# Shaping a nanobody against an Aspergillus crystallin domain

A phenylalanine, set beside a proline on a β-strand, was the landmark of this site on the target, a beta/gamma crystallin "Greek key" domain-containing protein from Aspergillus. Nearby lay a loop and a short, leucine-rich helix. All structures and binding changes described here were predicted by computation, and none was observed experimentally.

Target sequence: MVKVSQLTPLAAVLSGLASAASAQIGFCTDVNFGGTCINFPIVSDTCVDFKGGLTLLYHEVSSVIVPAGFICELYHDYGCTSSSITLLQGRWKGLFSVPNGSGSTMNFNDLTASFSCSPI

Starting nanobody: EVQLQASGGGLVQPGGSLRLSCAASGINFSAYVMSWYRQAPGKQREVVATILFFGQTLYQDSVEGRFTISRDMAKNTVYLQMNSLKPEDTAVYFCNAYDVVRDNREYWGQGTQVTVSS

Here is the predicted structure of the unmutated complex.
């Protein structure tokens, strides 16, 4: 399971407890979780723009890890108001062909400028 | 009120090193994304290094391996260690604080000039 047969550094079984500070979305700049990767703490239902120092991720995200208990939307423009994709919990190794909810797919690779996450 | 003061710029020969400092007041670093930008004459301002809430770092490709962003929580100061400097690193360097929660507000320090020339 959780990549751990011993309890260091991960001491916790995460099932059944949401930590108050703990849920994080992972972003990587290459497919298959390559390139530069960061984990960003989720503030529920808050739109986060890739501005300031986060500009290094602007239209660069190629793979994403959405933590259990959350659904996240990634948006093409700032302010979470433009074309978007919805990512269920899981490891999204690439964004070239993401289901769009209508039986088709869309390419969202290197297109994210903002995101928000909601608890399920 | 948030205030940022950048310092440590100067003239250095290619291959040399400089350390920039950004002293912050009115903020708690754990609540802000801190970064260094630079602007060369005639160019758009660009982010070169970022340090996130938990100490994670991001770098522009052209400086990765040469520049290191760090912070000292006790001194409320962010640093940029610049090694193996090249003429193309010549620019005014600025520090930036980005509050991702409150209106996506950015705060800027005054710039410090870095010149890499033989």
């Amino acid at each position: 399971m959780v990549k751990v047969s011993q309890l260091t550094p991960l001491a916790a079984v995460l099932s059944g407890l949401a930590s108050a500070a703990s849920a994080q979305i992972g972003f990587c700049t290459d497919v298959n979780f390559g390139g530069t990767c960061i984990n960003f703490p989720i503030v529920s239902d808050t739109c986060v723009d890739f501005k300031g120092g986060l500009t290094l991720l602007y239209h660069e995200v190629s793979s994403v890890i959405v933590p259990a208990g959350f659904i996240c939307e990634l948006y093409h423009d700032y302010g979470c108001t433009s074309s978007s994709i919805t990512l269920l919990q899981g490891r999204w190794k690439g964004l070239f062909s993401v289901p769009n909810g209508s039986g088709s797919t869309m390419n969202f690779n290197d297109l994210t400028a903002s995101f928000s996450c909601s608890p399920i | 009120e948030v205030q940022l003061q950048a310092s440590g710029g100067g003239l250095v020969q290619p291959g040399g090193s400089l350390r920039l400092s950004c002293a912050a007041s009115g903020i708690n670093f754990s609540a802000y994304v801190m970064s260094w930008y630079r602007q060369a004459p005639g160019k758009q301002r660009e982010v070169v290094a970022t340090i996130l809430f938990f100490g994670q770092t991001l770098y522009q490709d052209s400086v990765e391996g040469r520049f290191t962003i760090s912070r000292d929580m006790a001194k409320n100061t962010v640093y940029l260690q610049m090694n193996s400097l090249k003429p193309e690193d010549t620019a005014v360097y600025f520090c930036n604080a980005y509050d991702v929660v409150r209106d996506n507000r950015e705060y800027w320090g005054q710039g410090t000039q870095v010149t890499v020339s033989s």

Numbering runs sequentially along each chain, not by an antibody scheme. Initially, the binder's CDR2 lay along the target strand bearing Phe40 and Pro41, while its framework and CDR3 met the loop and helix around target Gly52.

## Candidate 1: F53S + E106D

Binder Phe53 rested against target Phe40 and Pro41, and binder Glu106 against target Gly52. The pair of mutations was computed to be unfavorable. Neither shorter replacement kept a steady contact, so lost reach at either position could explain the result.

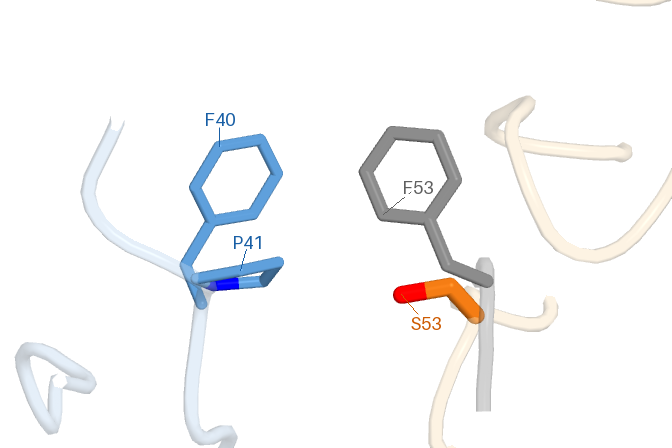
F53S beside target Phe40 and Pro41, with the old side chain gray, the new one orange and target residues blue. The close-ups each come from a single predicted structure, whose polar contacts are dashed; the text goes by what most predictions agree on, which may be fewer bonds.

## Candidate 2: N28I + F54E

Asn28 in CDR1 had no steady partner, while Phe54 in CDR2 leaned on target Pro41. Predicted affinity was essentially unchanged, and the starting design was retained. Ile28 stayed unengaged, and Glu54 hydrogen-bonded to target Gln24, perhaps offsetting the lost ring contact.

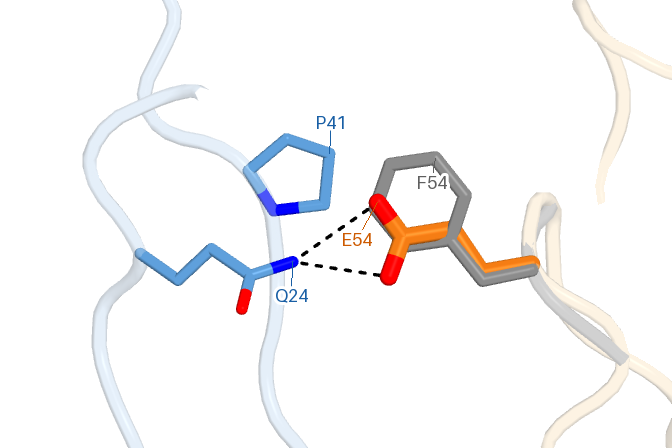
F54E beside target Gln24 and Pro41.

## Candidate 3: V33T + T57Q

Val33 in CDR1 sat against target Gly53 and Leu54, and binder Thr57 grazed target Thr36. This candidate came out far behind in the prediction. Thr33 only brushed target Gly53, Gln57 had no steady partner, and neighboring contacts shifted. A hydroxyl may suit this nonpolar spot less well than valine's methyl, although neither mutation was tried alone.

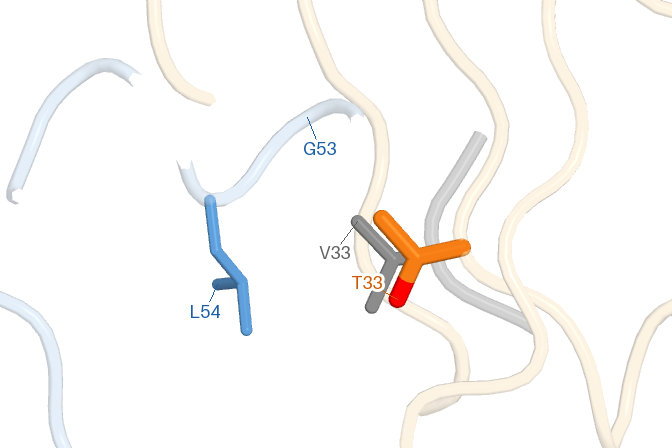
V33T beside target Gly53 and Leu54.

## Candidate 4: T50L + V100F

Binder Thr50 hydrogen-bonded to the backbone of target Gly53, while Val100 in CDR3 touched target Phe40 and Val48. The candidate was expected to be a much weaker binder. Both replacements kept those neighbors, but leucine's side chain could not form the hydrogen bond. That loss, crowding by the larger Phe100, or both were plausible causes.

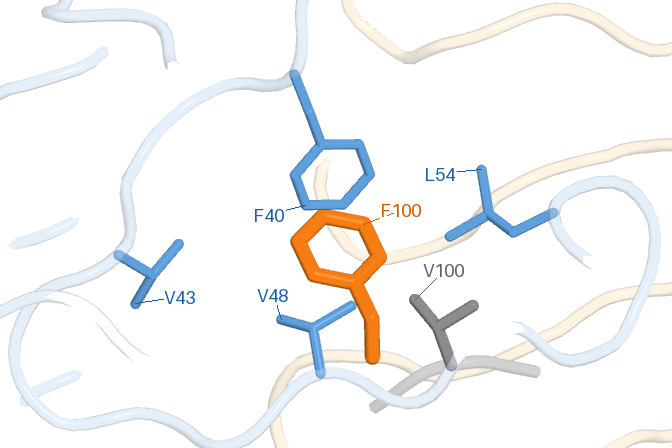
V100F among target Phe40, Val43, Val48 and Leu54.

## Candidate 5: F53L

Binder Phe53, lying against target Phe40 and Pro41, was changed on its own. The mutation was predicted to be neutral and was not kept. Leucine reached both partners, suggesting that an aromatic ring was unnecessary here.

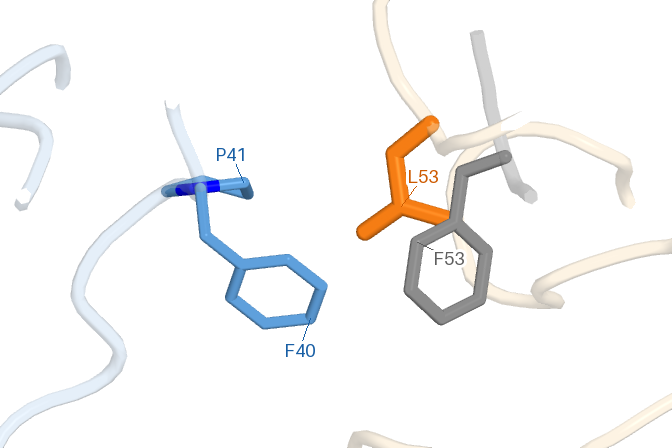
F53L beside target Phe40 and Pro41.

## Candidate 6: Q56S

Gln56 in CDR2 lay against target Asn39 and hydrogen-bonded to its backbone. Predicted affinity was far lower with serine. Ser56 made no steady contact, probably because it was too short to reach the strand. As a single mutation, this tied the loss directly to position 56.

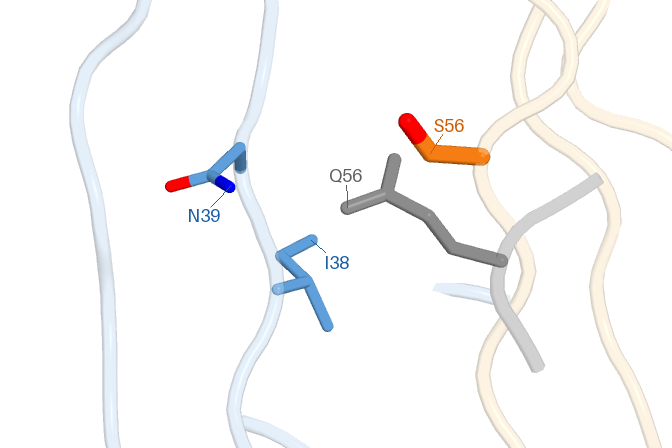
Q56S beside target Ile38 and Asn39.

## Candidate 7: L58Q + N104K

Binder Leu58 nestled among target Thr36, Ile38, Leu56 and Leu57, while binder Asn104 skimmed target Cys47 and Asp49. Together the mutations were predicted to be strongly deleterious. No reliable binding geometry emerged. Burying a polar amide in that greasy patch was a likely cost, though the lysine may have contributed.

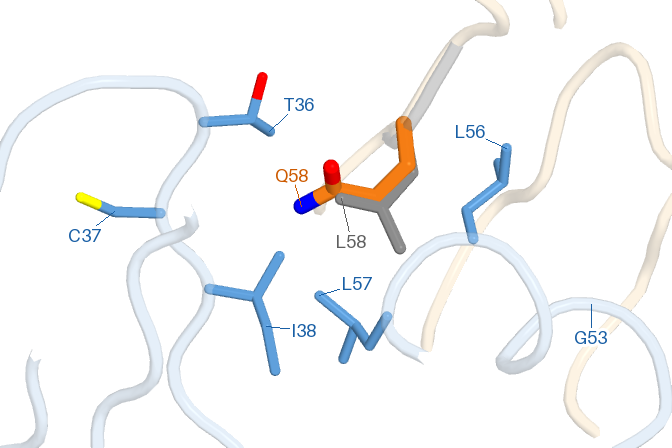
L58Q, overlaid on the earlier design's pose, near target Thr36, Ile38, Leu56 and Leu57.

## Candidate 8: F53Q + V101L

Binder Phe53 covered target Phe40 and Pro41, whereas Val101 in CDR3 lacked a steady partner. The candidate came out ahead in the prediction and became the best design so far. Gln53 preserved both contacts, and Leu101 reached target Val43. The added nonpolar contact may have helped, but its share was not isolated.

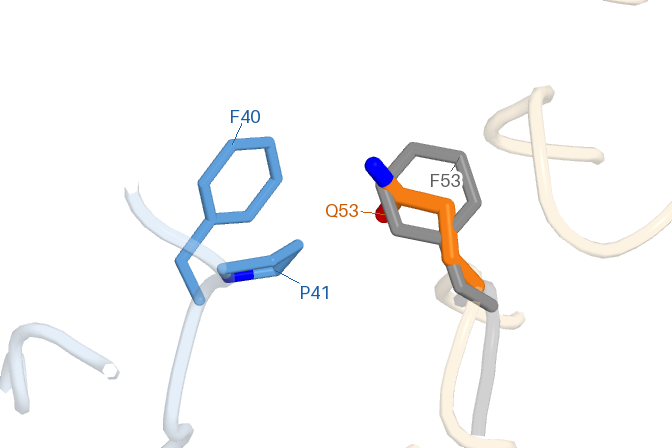
F53Q beside target Phe40 and Pro41.

## Candidate 9: Q56V + V100L

Binder Gln56 touched target Ile38 and bonded to the Asn39 backbone, while binder Val100 met target Phe40 and Val48. The combination was computed to be highly unfavorable. The nanobody could not be placed with confidence. Valine's side chain cannot hydrogen-bond, and leucine may have been too bulky at position 100.

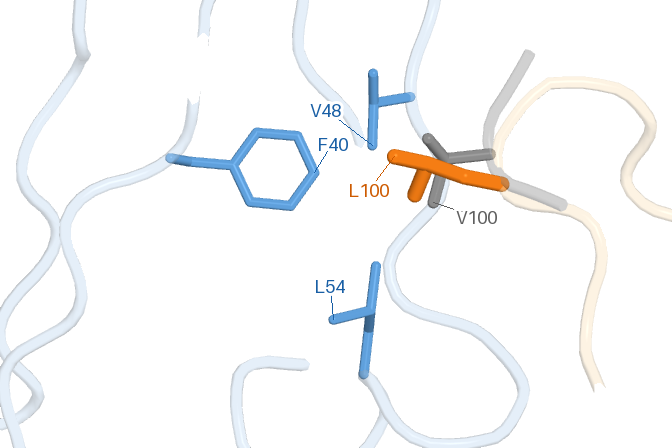
V100L among target Phe40, Val48 and Leu54.

## Candidate 10: L52D + Q56R

Binder Leu52 and Gln56 both touched target Ile38, with the glutamine also bonding to the target's Asn39 backbone. Predicted affinity was much lower, and the pose was uncertain. Placing charges beside a hydrophobic isoleucine probably carried a desolvation cost, and arginine's side chain cannot accept a hydrogen bond as glutamine's can.

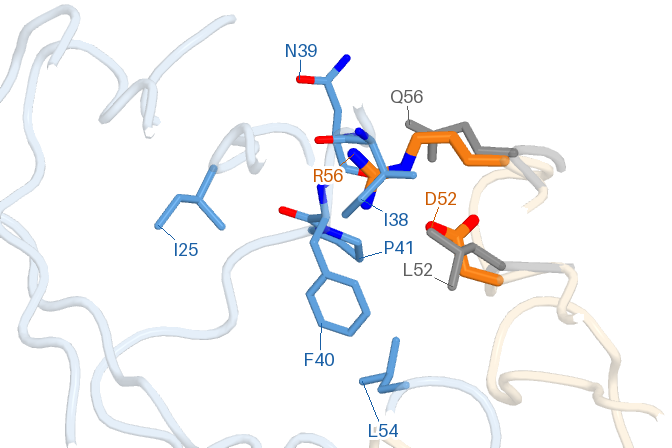
L52D + Q56R, overlaid on the earlier design's pose, near target Ile38, Asn39 and Phe40.

## Candidate 11: V100A

Binder Val100 pressed against target Phe40 and Val48. Trimming it to alanine was predicted to be beneficial, and the mutation was carried forward. Ala100 only grazed the target, but binder Val33 now reached target Phe40, and binder Leu101 gained target Phe40 and Pro41. The smaller residue apparently let its neighbors settle closer.

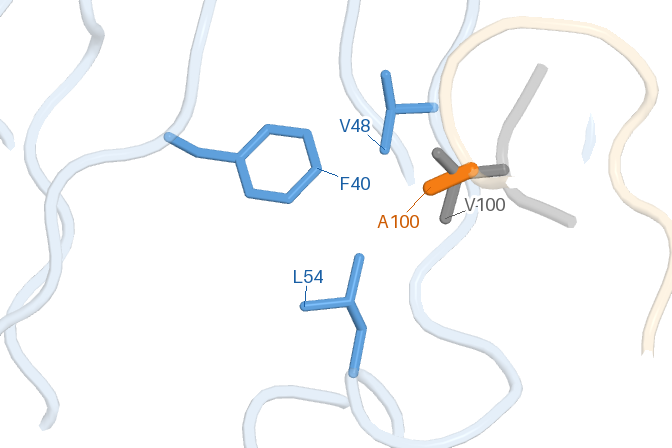
V100A among target Phe40, Val48 and Leu54.

## Candidate 12: A100Q

Binder Ala100 lightly touched target Phe40, Cys47, Val48 and Leu54. With glutamine there, the design was expected to be a far weaker binder. Gln100 lodged against target Val48 and Leu54, but binder Val33 and Gln53 lost target Phe40. Bulk here seemed to prop the surfaces apart.

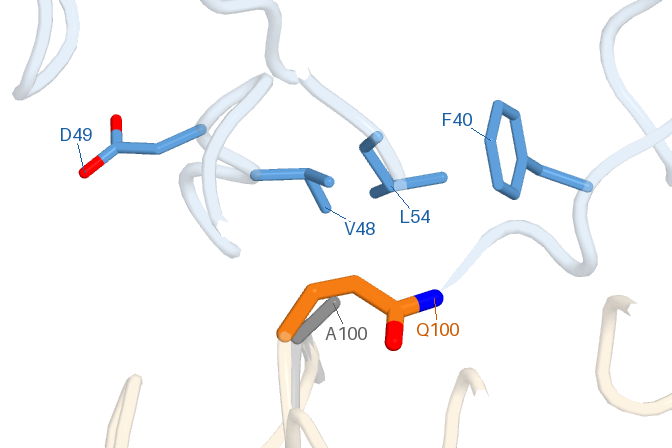
A100Q among target Phe40, Val48, Asp49 and Leu54.

## Candidate 13: Q53W + F54E

In the best design so far, Gln53 contacted target Phe40, and Phe54 contacted target Gln24 and Pro41. The candidate came out behind in the prediction. Trp53 covered target Phe40 and Pro41, and Glu54 bonded to target Gln24, but binder Val33 and Leu101 lost their hold on Phe40. Since F54E had appeared in a neutral pair, tryptophan's bulk was the likelier, though unproven, cause.

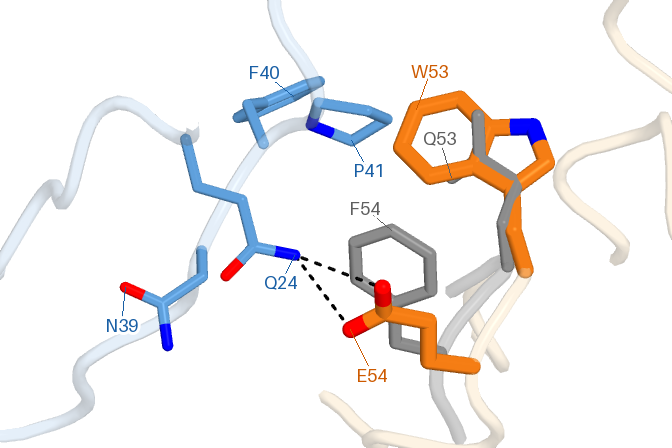
Q53W + F54E near target Gln24, Asn39, Phe40 and Pro41.

## Candidate 14: S35F + L101F

Binder Ser35 brushed target Gly52 and Gly53, while binder Leu101 spanned target Phe40, Pro41 and Val43. Installing both phenylalanines was computed to be very unfavorable. Without a dependable pose, contacts could not explain why, though either ring might have lacked room.

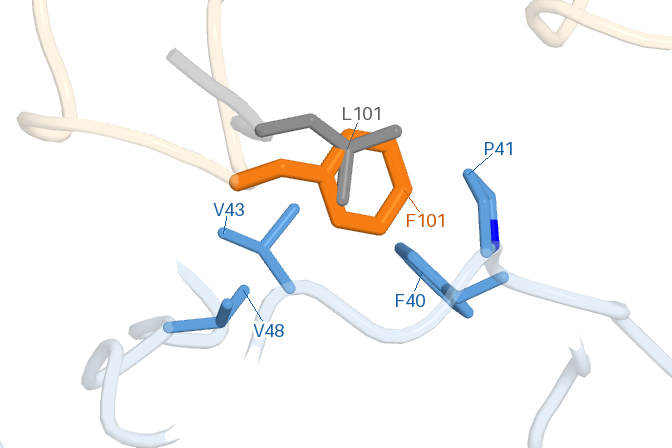
L101F near target Phe40, Pro41, Val43 and Val48.

## Candidate 15: Y59N

Tyr59 in CDR2 made only glancing contact with target Leu56. Predicted affinity stayed about level, and tyrosine was retained. Asn59 touched the same leucine just as lightly, consistent with a peripheral position.

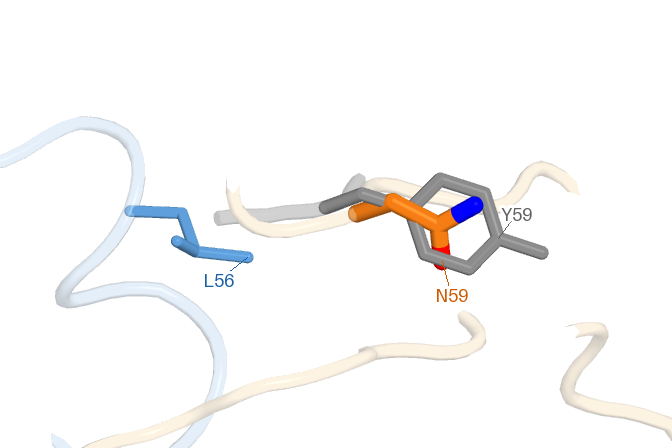
Y59N beside target Leu56.

## Candidate 16: V33L + L101W

Binder Val33 met target Phe40, Gly53 and Leu54, and binder Leu101 met target Phe40, Pro41 and Val43. Enlarging both was predicted to be severely deleterious. Trp101 added target Val48, but Leu33 kept only target Leu54, and binder Tyr98 lost its hydrogen bond to the target's Asp49 backbone. The added volume probably disturbed the surrounding fit.

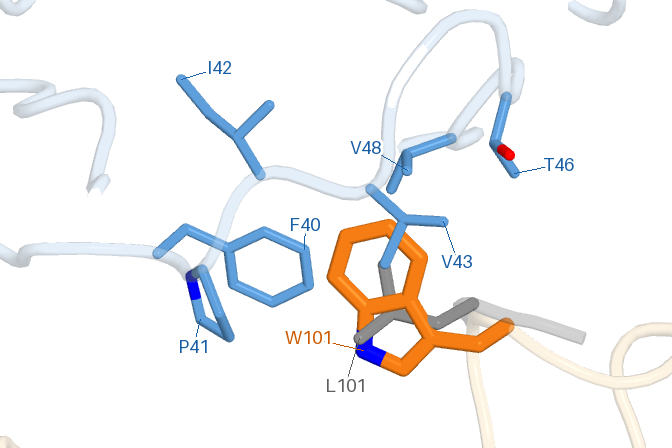
L101W near target Phe40, Pro41, Val43 and Val48.

## Candidate 17: Q56D + D103S

Binder Gln56 lay against target Ile38 and Asn39, bonding to the latter's backbone, while Asp103 in CDR3 had no steady partner. This candidate was expected to be a stronger binder, and both mutations were kept. Asp56 preserved the Ile38 contact and the hydrogen bond, presumably as an acceptor. Binder Gln53 gained target Pro41, binder Phe54 gained target Asn39, and binder Asn104 hydrogen-bonded to target Asp49. A shorter acceptor may have drawn CDR2 closer, or removing the charge at 103 may have eased CDR3 toward that target aspartate.

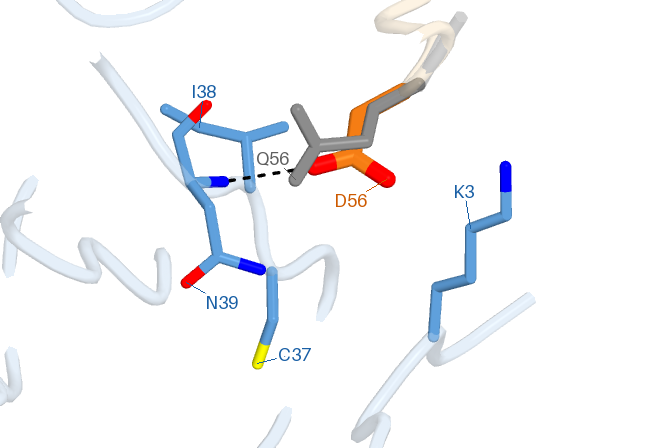
Q56D near target Lys3, Cys37, Ile38 and Asn39.

## The final design and what the target favored

The best design overall combined F53Q + Q56D + V100A + V101L + D103S. Its predicted affinity was far higher than the starting nanobody's, and its interface was modelled with confidence.

Final nanobody: EVQLQASGGGLVQPGGSLRLSCAASGINFSAYVMSWYRQAPGKQREVVATILQFGDTLYQDSVEGRFTISRDMAKNTVYLQMNSLKPEDTAVYFCNAYDALRSNREYWGQGTQVTVSS

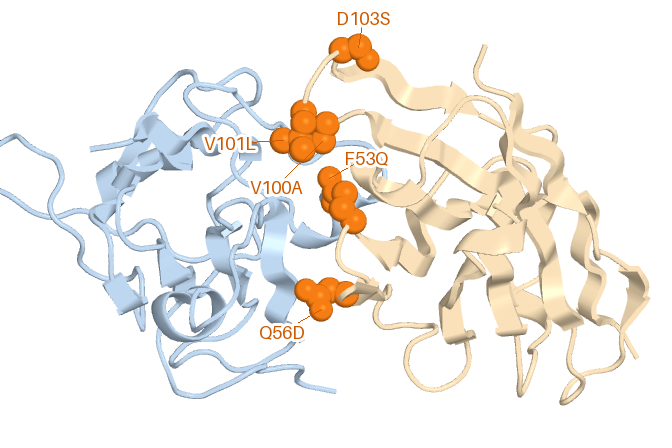
The final complex, with the target pale blue, the binder pale orange and side chains that differ from the start as orange spheres.

The predictions favored covering target Phe40 and Pro41 with moderately sized binder side chains: valine at 33, leucine at 101, and glutamine at 53, where leucine and phenylalanine also reached. A small alanine at 100 appeared to let that cluster close, while binder Leu52 and Leu58 supplied nonpolar cover for target Ile38.

The favored designs also held the target's backbone through hydrogen bonds from binder Tyr37, Thr50, Tyr98 and an aspartate or glutamine at 56. The clearest changes to avoid were a side chain at 56 unable to make that bond and a bulky one at 100. Paired mutations suggested, less certainly, avoiding polar groups at 33, 52 and 58, a nonpolar residue at 50, tryptophan at 53, and aromatic rings at 35 and 101.